Client: How does an antibody cover greasy side chains while satisfying the acidic and polar groups beside them? That is the problem at this site on a STAS/SEC14 domain-containing protein.

The target is: MTASLHFTHGPSFSVVEVTALAFLEDAEPALLEIAQRTRETGTRRLLINLVDVVGTFGPEQHHAIGLMAYRHLSHLEKVASLVPPDKLTRVSEAAARSQGMELRVFTQLMDALDWLVK

The starting antibody Fv is: VH: QVQLQESGPGLVKPSETLSLTCTVSGGDISTAFLAWGWIRQPPGKGLEWIGSIDDSGSTYYNPSLKSRVTISVDTSKNQFSLKMNSMTAADTAVYYCARIKDFEFLLRGFPLGTIIDYWGQGTLVTVSS VL: QSALTQPPSVSGAPGQRVAISCTGSSANGAGGNAVHWYQQLPRTAPKLLIYGPKFRGSGVPDRFSGSQSGTSASLVITGLQPEDEADYFCQSRESSSNVIVFGTGTKVTVL

The predicted pose of the binder on its target:
């Protein structure tokens, strides 16, 4: 596994910071670890900080990641992903939301935090 | 979009009490993790935090001003207020109301602490006889 | 006394790089808490520029960057533009308290 995950747990939501190269094969193992940790702590709301992920995914890969997020993280009430502005796409968000998941992608940390506490 | 607007008198006589109100629009003043504060800036000088009030109603004041400052919230009007007693010429400044985010968790190895993410336009208060 | 120290002024020609330091004393929180930066254009309210200490506020160009190590933080402007002429303030929270501390302020002049 080439992804590194760092968790911080707070009273209203938790944060996971991801350091990785953007390989699709690493996405599901990372989501499984996130799912395990959030179940262990009873986390209901999560910020996934993806700013330090190097590389990009194509639209089909983003769609697959959105469905993986639904499959593994649907126990969470709200999931915010934070990405750099030049990597913003709505494809993974749309895929997860089409399944009924409250997942949103942000380029501004403050907007993500505002949404998570609502 | 959250907007903050100061209102109150622009002129106060020495020894009198300053009373300012900040009206919040585009957001709910009771939102968790938010605090509401007052900051002042004497003409041509730096910024000085006066005090803040959090979503639980707890107040925090600059120790140098604490004896004469009161901050309060009126949730029904979505407003918060500043009262400052015993005004002097040294208190002449632009007064800003502000929205403050208070986070205690780490991000990238540093506690975030307190961040001022929205400022009002400011209102000049002159203390003169 | 519980202020963060900044140089009073820095200057540069358009296109140059300028850096602004922000240093805490042993009595305040710069050494342990994230340092945030505010830009104040002439006759306007301050605006959040950099927080946490590397995140840019909304609409802030990527020529602005921040860093922090120990009791010292830095704001760097590359490719200096005339519209960057403003006062810049750092801010942190004093350790173990809710006291908000501002830096002494730095005037950036574009030559």
């Amino acid at each position: 596994m080439t992804a590194s995950l760092h968790f911080t747990h707070g009273p209203s939501f938790s944060v996971v910071e991801v350091t990785a190269l953007a390989f699709l094969e690493d996405a599901e193992p990372a989501l499984l670890e996130i799912a395990q940790r959030t179940r262990e702590t009873g986390t209901r709301r999560l910020l996934i900080n993806l700013v330090d992920v190097v590389g990009t995914f194509g639209p089909e890969q983003h769609h697959a990641i959105g469905l993986m997020a639904y499959r593994h993280l649907s126990h969470l009430e709200k999931v915010a992903s934070l990405v750099p502005p030049d990597k913003l796409t709505r494809v993974s968000e749309a895929a997860a939301r089409s399944q009924g998941m409250e997942l949103r992608v942000f380029t501004q940390l403050m907007d993500a935090l505002d949404w998570l506490v609502k | 979009q959250v907007q903050l607007q100061e209102s109150g008198p622009g002129l106060v006589k020495p020894s009198e009490t300053l009373s300012l109100t900040c009206t919040v629009s585009g957001g709910d003043i009771s939102t968790a993790f938010l605090a509401w504060g007052w900051i002042r800036q004497p003409p041509g000088k730096g910024l000085e935090w006066i005090g803040s009030i959090d979503d639980s109603g707890s107040t925090y004041y600059n120790p140098s001003l604490k004896s004469r400052v009161t901050i309060s919230v009126d949730t029904s009007k979505n407003q918060f207020s500043l009262k400052m007693n015993s005004m002097t010429a040294a208190d002449t400044a632009v007064y800003y109301c502000a929205r403050i985010k208070d986070f205690e968790f780490l991000l990238r190895g540093f506690p975030l602490g307190t961040i001022i993410d929205y400022w009002g336009q400011g209102t000049l208060v002159t203390v003169s006889s | 006394q519980s202020a963060l120290t900044q140089p009073p002024s820095v200057s540069g020609a358009p296109g140059q790089r300028v850096a602004i330091s922000c240093t805490g004393s042993s009595a305040n929180g710069a050494g342990g808490n994230a340092v945030h930066w505010y830009q104040q254009l002439p006759r306007t309210a301050p605006k959040l520029l950099i927080y946490g200490p590397k995140f840019r506020g909304s609409g802030v160009p990527d020529r602005f960057s921040g860093s922090q190590s120990g009791t010292s933080a830095s704001l760097v402007i590359t490719g200096l533009q005339p519209e960057d002429e403003a006062d810049y303030f750092c801010q942190s929270r004093e350790s173990s308290s809710n006291v908000i501390v501002f830096g002494t302020g730095t005037k950036v002049t574009v030559l």

Consultant: Burying hydrocarbon pays, but a polar group stripped of water needs a new partner. All structures and binding effects here are computed estimates that await experimental confirmation. Numbering is sequential along each chain, with no antibody scheme.

Client: Take lysine in place of heavy-chain Arg108 and tryptophan in place of heavy-chain Ile115. The start has no dependable pose, so their contacts are unknown. Is predicted binding diminished?

Consultant: Yes, diminished. This mutant has no dependable pose either, so no contact explains it. The start remains the running best.

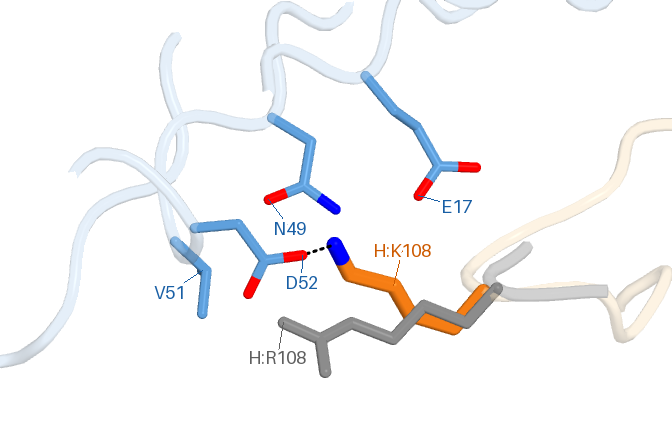
Heavy-chain Arg108 (gray) becomes lysine (orange), with target Glu17, Asn49 and Asp52 in blue. These views use one predicted model apiece and draw its polar contacts as dashes; the discussion ignores those that don't recur across predictions.

Client: True or false: serine in place of heavy-chain Leu106 with tyrosine in place of light-chain Phe55, again with no known contacts, strengthens predicted binding.

Consultant: True, it improves, and both carry forward. A pose emerges in which Tyr55 hydrogen-bonds to target Asn49 and rests against Leu109, while Ser106 grazes target Thr8 and Glu17. A ring bearing a hydroxyl plausibly suits this mixed surface, though either mutation could be responsible.

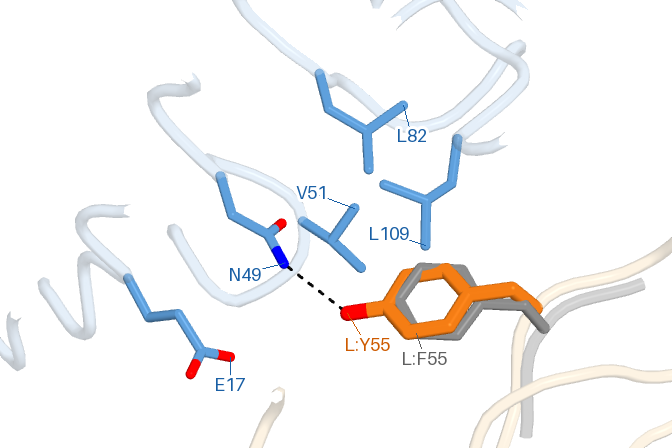
Tyrosine in place of light-chain Phe55, with target Asn49, Val51, Leu82 and Leu109.

Client: Heavy-chain Phe103 lies against target Met110 and Leu113, and heavy-chain Leu107 against target Glu17 and Leu109. With aspartate in place of Phe103 and phenylalanine in place of Leu107, would the antibody lose grip?

Consultant: Yes, its predicted grip would loosen greatly, leaving no reliable pose. A charge on that hydrophobic patch is probably costly, but the bulkier ring at 107 may contribute.

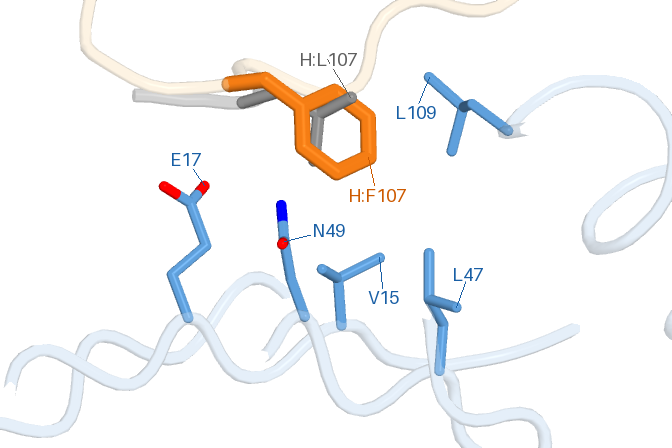
Phenylalanine in place of heavy-chain Leu107, with target Val15, Glu17 and Leu109.

Client: Heavy-chain Phe105 touches target Thr8, Phe13, Val15 and Leu113. Light-chain Tyr51, in the framework, lies against target Leu109 and Met110 and hydrogen-bonds to their backbone. Does glycine in place of Phe105 with glutamine in place of Tyr51 undermine the running best?

Consultant: Yes, it undermines predicted binding, and the pose becomes uncertain. Removing two rings likely costs buried surface, in shares that cannot be separated.

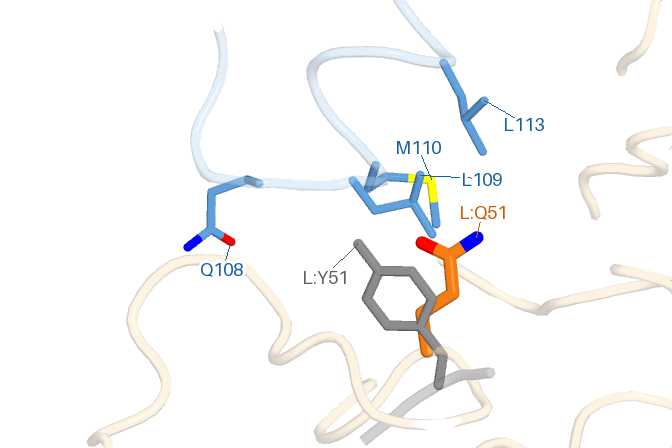
Glutamine in place of light-chain Tyr51, with target Leu109 and Met110.

Client: Light-chain Lys54 forms a salt bridge with target Asp52. Is binding diminished with arginine in place of Lys54?

Consultant: No; predicted binding is enhanced, and arginine joins the running best. The same bridge forms, so perhaps the broad guanidinium group meets the carboxylate with better geometry.

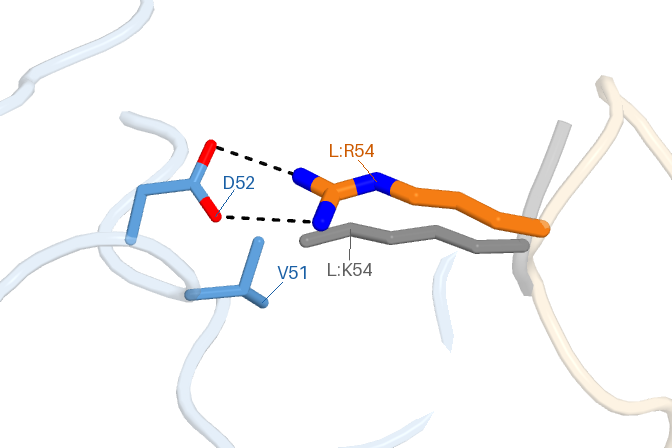
Arginine in place of light-chain Lys54, with target Val51 and Asp52.

Client: Heavy-chain Phe103 covers target Met110 and Leu113, and heavy-chain Phe105 covers target Phe13, Val15 and Leu113. True or false: glycine in place of Phe103 with lysine in place of Phe105 strengthens binding.

Consultant: False; predicted binding gets far weaker, with no trustworthy pose. Presumably this greasy surface is poorly served by a gap and a charge where two rings sit in the running best.

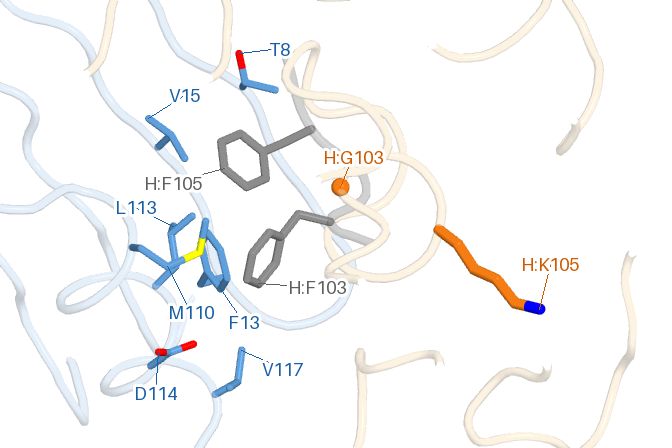
Glycine and lysine in place of heavy-chain Phe103 and Phe105, laid onto the earlier pose, with target Phe13, Val15, Met110 and Leu113.

Client: Light-chain Pro53, in CDR-L2, makes no lasting target contact. With isoleucine in place of Pro53, would the antibody lose grip?

Consultant: No, its modelled grip would tighten, so the mutation stays. Isoleucine makes no lasting contact either, and heavy-chain Leu107 loses its contact with target Glu17. The contacts don't explain the gain, though replacing proline may let the loop settle differently.

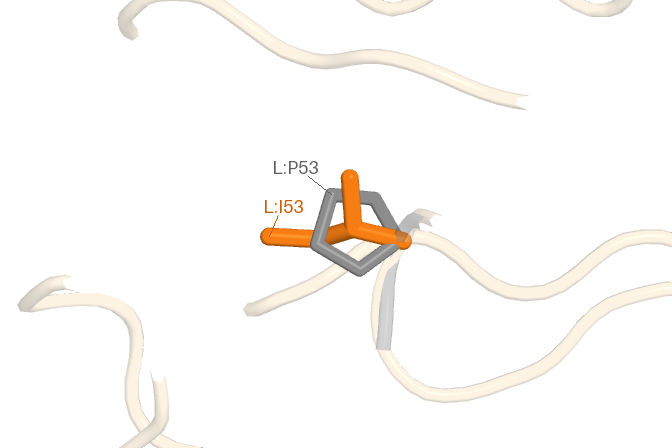
Isoleucine in place of light-chain Pro53, with no target residue close enough to draw.

Client: Neither light-chain Gly57 nor light-chain Arg93 consistently touches the target. Does serine in place of Gly57 with tyrosine in place of Arg93 undermine the running best?

Consultant: No, it is predicted to build on it, and both are kept. Ser57 only brushes target Gln108 and Tyr93 finds no regular partner, so the cause is unclear.

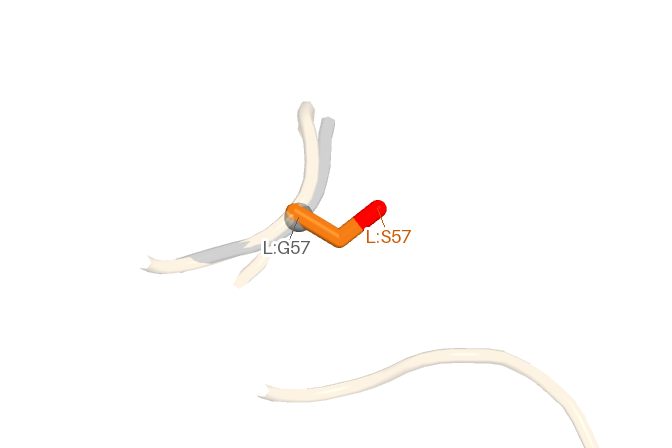
Serine in place of light-chain Gly57, with no target residue in drawing range.

Client: Heavy-chain Thr114, in CDR-H3, also lacks a regular target partner. Is binding diminished with leucine in place of Thr114?

Consultant: No, predicted binding is about the same, and the running best stands. Leucine finds no partner either, so its extra hydrocarbon probably goes unused.

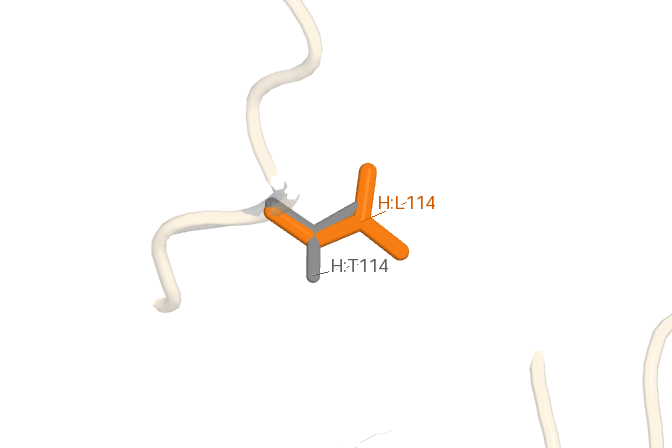
Leucine in place of heavy-chain Thr114, with no target residue near enough to show.

Client: Heavy-chain Phe105 meets target Phe13, Val15 and Leu113, and heavy-chain Ile115 meets target Met110. True or false: tyrosine in place of Phe105 with leucine in place of Ile115 strengthens binding.

Consultant: False; computed binding gets weaker. Tyr105 keeps target Phe13 and Val15 but loses Leu113, and heavy-chain Phe103 loses a contact with target Val117. Leu115 still reaches target Met110. The added hydroxyl or the shifted branch may disturb a close fit.

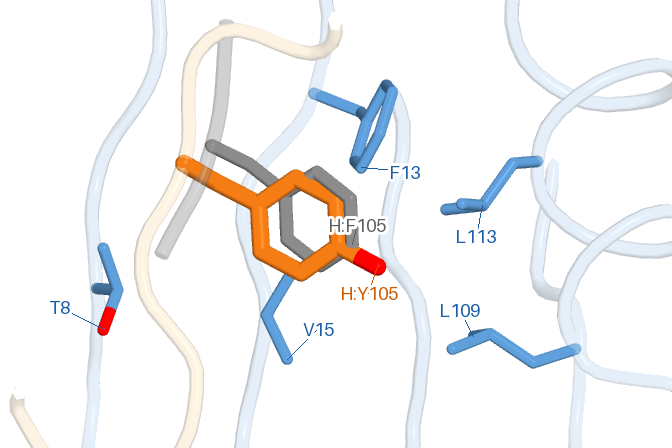
Tyrosine in place of heavy-chain Phe105, with target Phe13, Val15 and Leu113.

Client: Heavy-chain Ser106 skims target Thr8, while light-chain Tyr55 hydrogen-bonds to target Asn49 and leans on Leu109. With aspartate in place of Ser106 and alanine in place of Tyr55, would the antibody lose grip?

Consultant: Yes, its predicted grip would loosen sharply, and no clear pose remains. Alanine offers neither ring nor hydroxyl, and aspartate might be repelled by target Glu17. Either could do the damage.

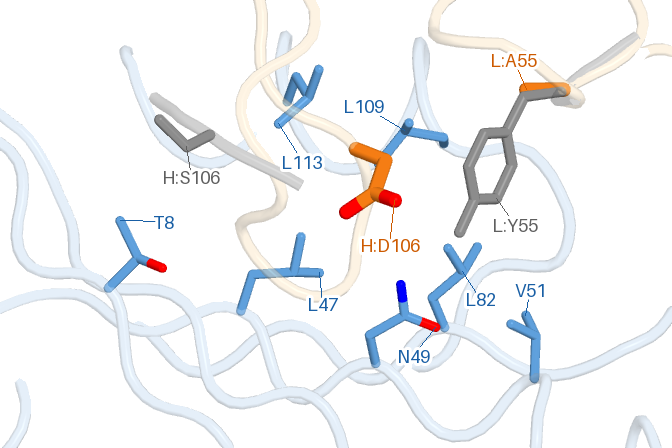
Alanine in place of light-chain Tyr55 and aspartate in place of heavy-chain Ser106, laid onto the earlier pose, with target Thr8, Asn49 and Leu109.

Client: Heavy-chain Phe103 now spans target Met110, Leu113 and Val117. Does tyrosine in place of Phe103 undermine the running best?

Consultant: No, it keeps pace in the predictions, though phenylalanine stays. Tyrosine holds target Leu113, gives up Met110 and Val117, and hydrogen-bonds to Asp114, while heavy-chain Asp117 gains contact with target Met110. The new interactions seem to offset the lost packing.

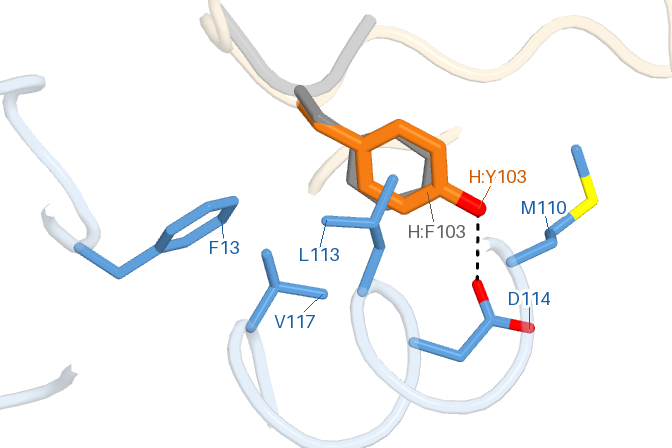
Tyrosine in place of heavy-chain Phe103, with target Met110, Leu113, Asp114 and Val117.

Client: Heavy-chain Phe33, in CDR-H1, touches target Ser12 and Val117, and heavy-chain Ile115 touches target Met110. Is binding diminished with leucine in place of Phe33 and tryptophan in place of Ile115?

Consultant: Yes, predicted binding is greatly diminished. Leu33 keeps only target Val117. Trp115 touches target Met110, but heavy-chain Phe103 no longer does. The large indole may crowd that ring, while leucine may be too short for its own position.

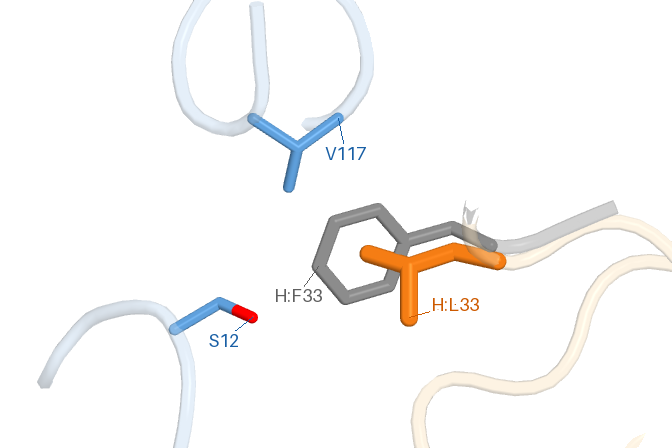
Leucine in place of heavy-chain Phe33, with target Ser12 and Val117.

Client: Heavy-chain Arg108 forms salt bridges with target Glu17 and Asp52, plus a backbone hydrogen bond to Glu17. True or false: glutamine in place of Arg108 strengthens binding.

Consultant: False; predicted binding is essentially unchanged, and arginine stays. Glutamine keeps the backbone bond and loses both bridges. That suggests they add little overall, perhaps because pairing charges only just repays taking them out of water.

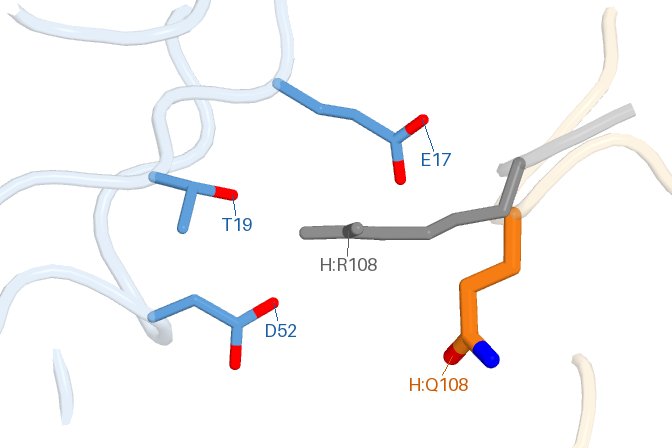
Glutamine in place of heavy-chain Arg108, with target Glu17, Thr19 and Asp52.

Client: Heavy-chain Arg108 has those same contacts, and light-chain Tyr55 still engages target Asn49 and Leu109. With serine in place of Arg108 and phenylalanine in place of Tyr55, would the antibody lose grip?

Consultant: Yes, its grip is expected to loosen. Ser108 keeps only the backbone bond. Phe55 nestles against target Val51, Leu82 and Leu109 but cannot hydrogen-bond to Asn49. Since glutamine is tolerated at 108, the missing hydroxyl is the likelier cause, although serine is not cleared.

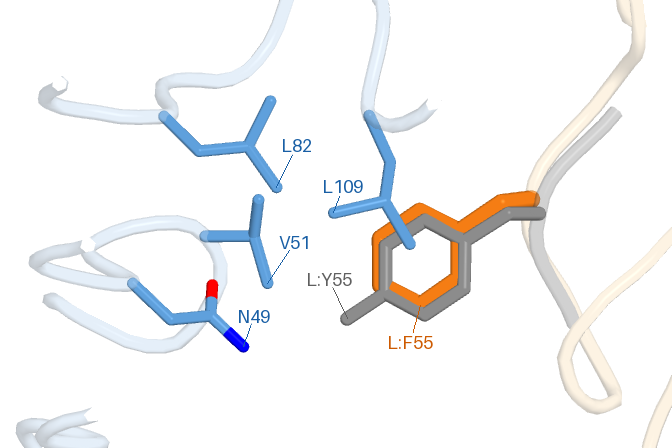
Phenylalanine in place of light-chain Tyr55, with target Asn49, Val51, Leu82 and Leu109.

Client: Heavy-chain Asp28 and Leu112 have no persistent target contacts. Does proline in place of Asp28 with isoleucine in place of Leu112 undermine the running best?

Consultant: No, it builds on it in the predictions, and both carry forward. Neither new residue steadily touches the target, so contacts offer no explanation. An effect on loop shape is only a guess.

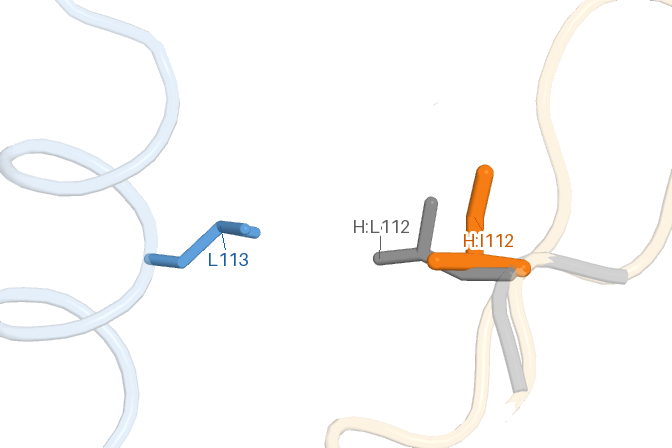
Isoleucine in place of heavy-chain Leu112, with target Leu113.

Client: Which design comes out best overall?

Consultant: That mutant, which has a confidently modelled interface and is predicted to bind far better than the start. It carries heavy-chain Pro28, Ser106 and Ile112, and light-chain Ile53, Arg54, Tyr55, Ser57 and Tyr93.

Its sequence is: VH: QVQLQESGPGLVKPSETLSLTCTVSGGPISTAFLAWGWIRQPPGKGLEWIGSIDDSGSTYYNPSLKSRVTISVDTSKNQFSLKMNSMTAADTAVYYCARIKDFEFSLRGFPIGTIIDYWGQGTLVTVSS VL: QSALTQPPSVSGAPGQRVAISCTGSSANGAGGNAVHWYQQLPRTAPKLLIYGIRYRSSGVPDRFSGSQSGTSASLVITGLQPEDEADYFCQSYESSSNVIVFGTGTKVTVL

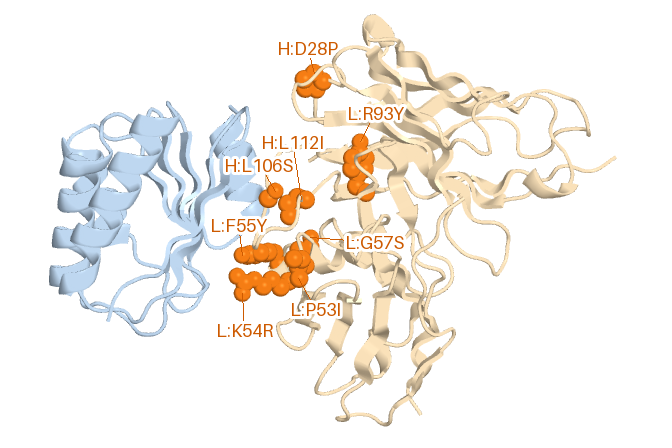
The whole final complex, with the target pale blue, the binder pale orange and side chains that differ from the start as orange spheres.

Client: So what does this target want from a binder?

Consultant: The predictions favor an aromatic core with polar partners around it. Heavy-chain Phe103 and Phe105, flanked by Phe33 and Ile115, cover target Phe13, Val15, Met110, Leu113 and Val117. Heavy-chain position 103 also accepts tyrosine, whose hydroxyl can reach target Asp114.

On the light chain, they favor tyrosines that both pack and hydrogen-bond, with Tyr51 bonding to the backbone of target Met110 and Tyr55 to target Asn49. Arginine is preferred over lysine at light-chain 54, opposite target Asp52. Heavy-chain 108 keeps its backbone bond to target Glu17, but its charge appears dispensable. Several predicted gains come from loop positions with little or no target contact, so those deserve attention too.

The predictions disfavor trading the interface rings for small or charged side chains. Tryptophan at heavy-chain 115, tyrosine at heavy-chain 105 and loss of the hydroxyl at light-chain 55 also look worth avoiding, although all these warnings rest on paired mutations.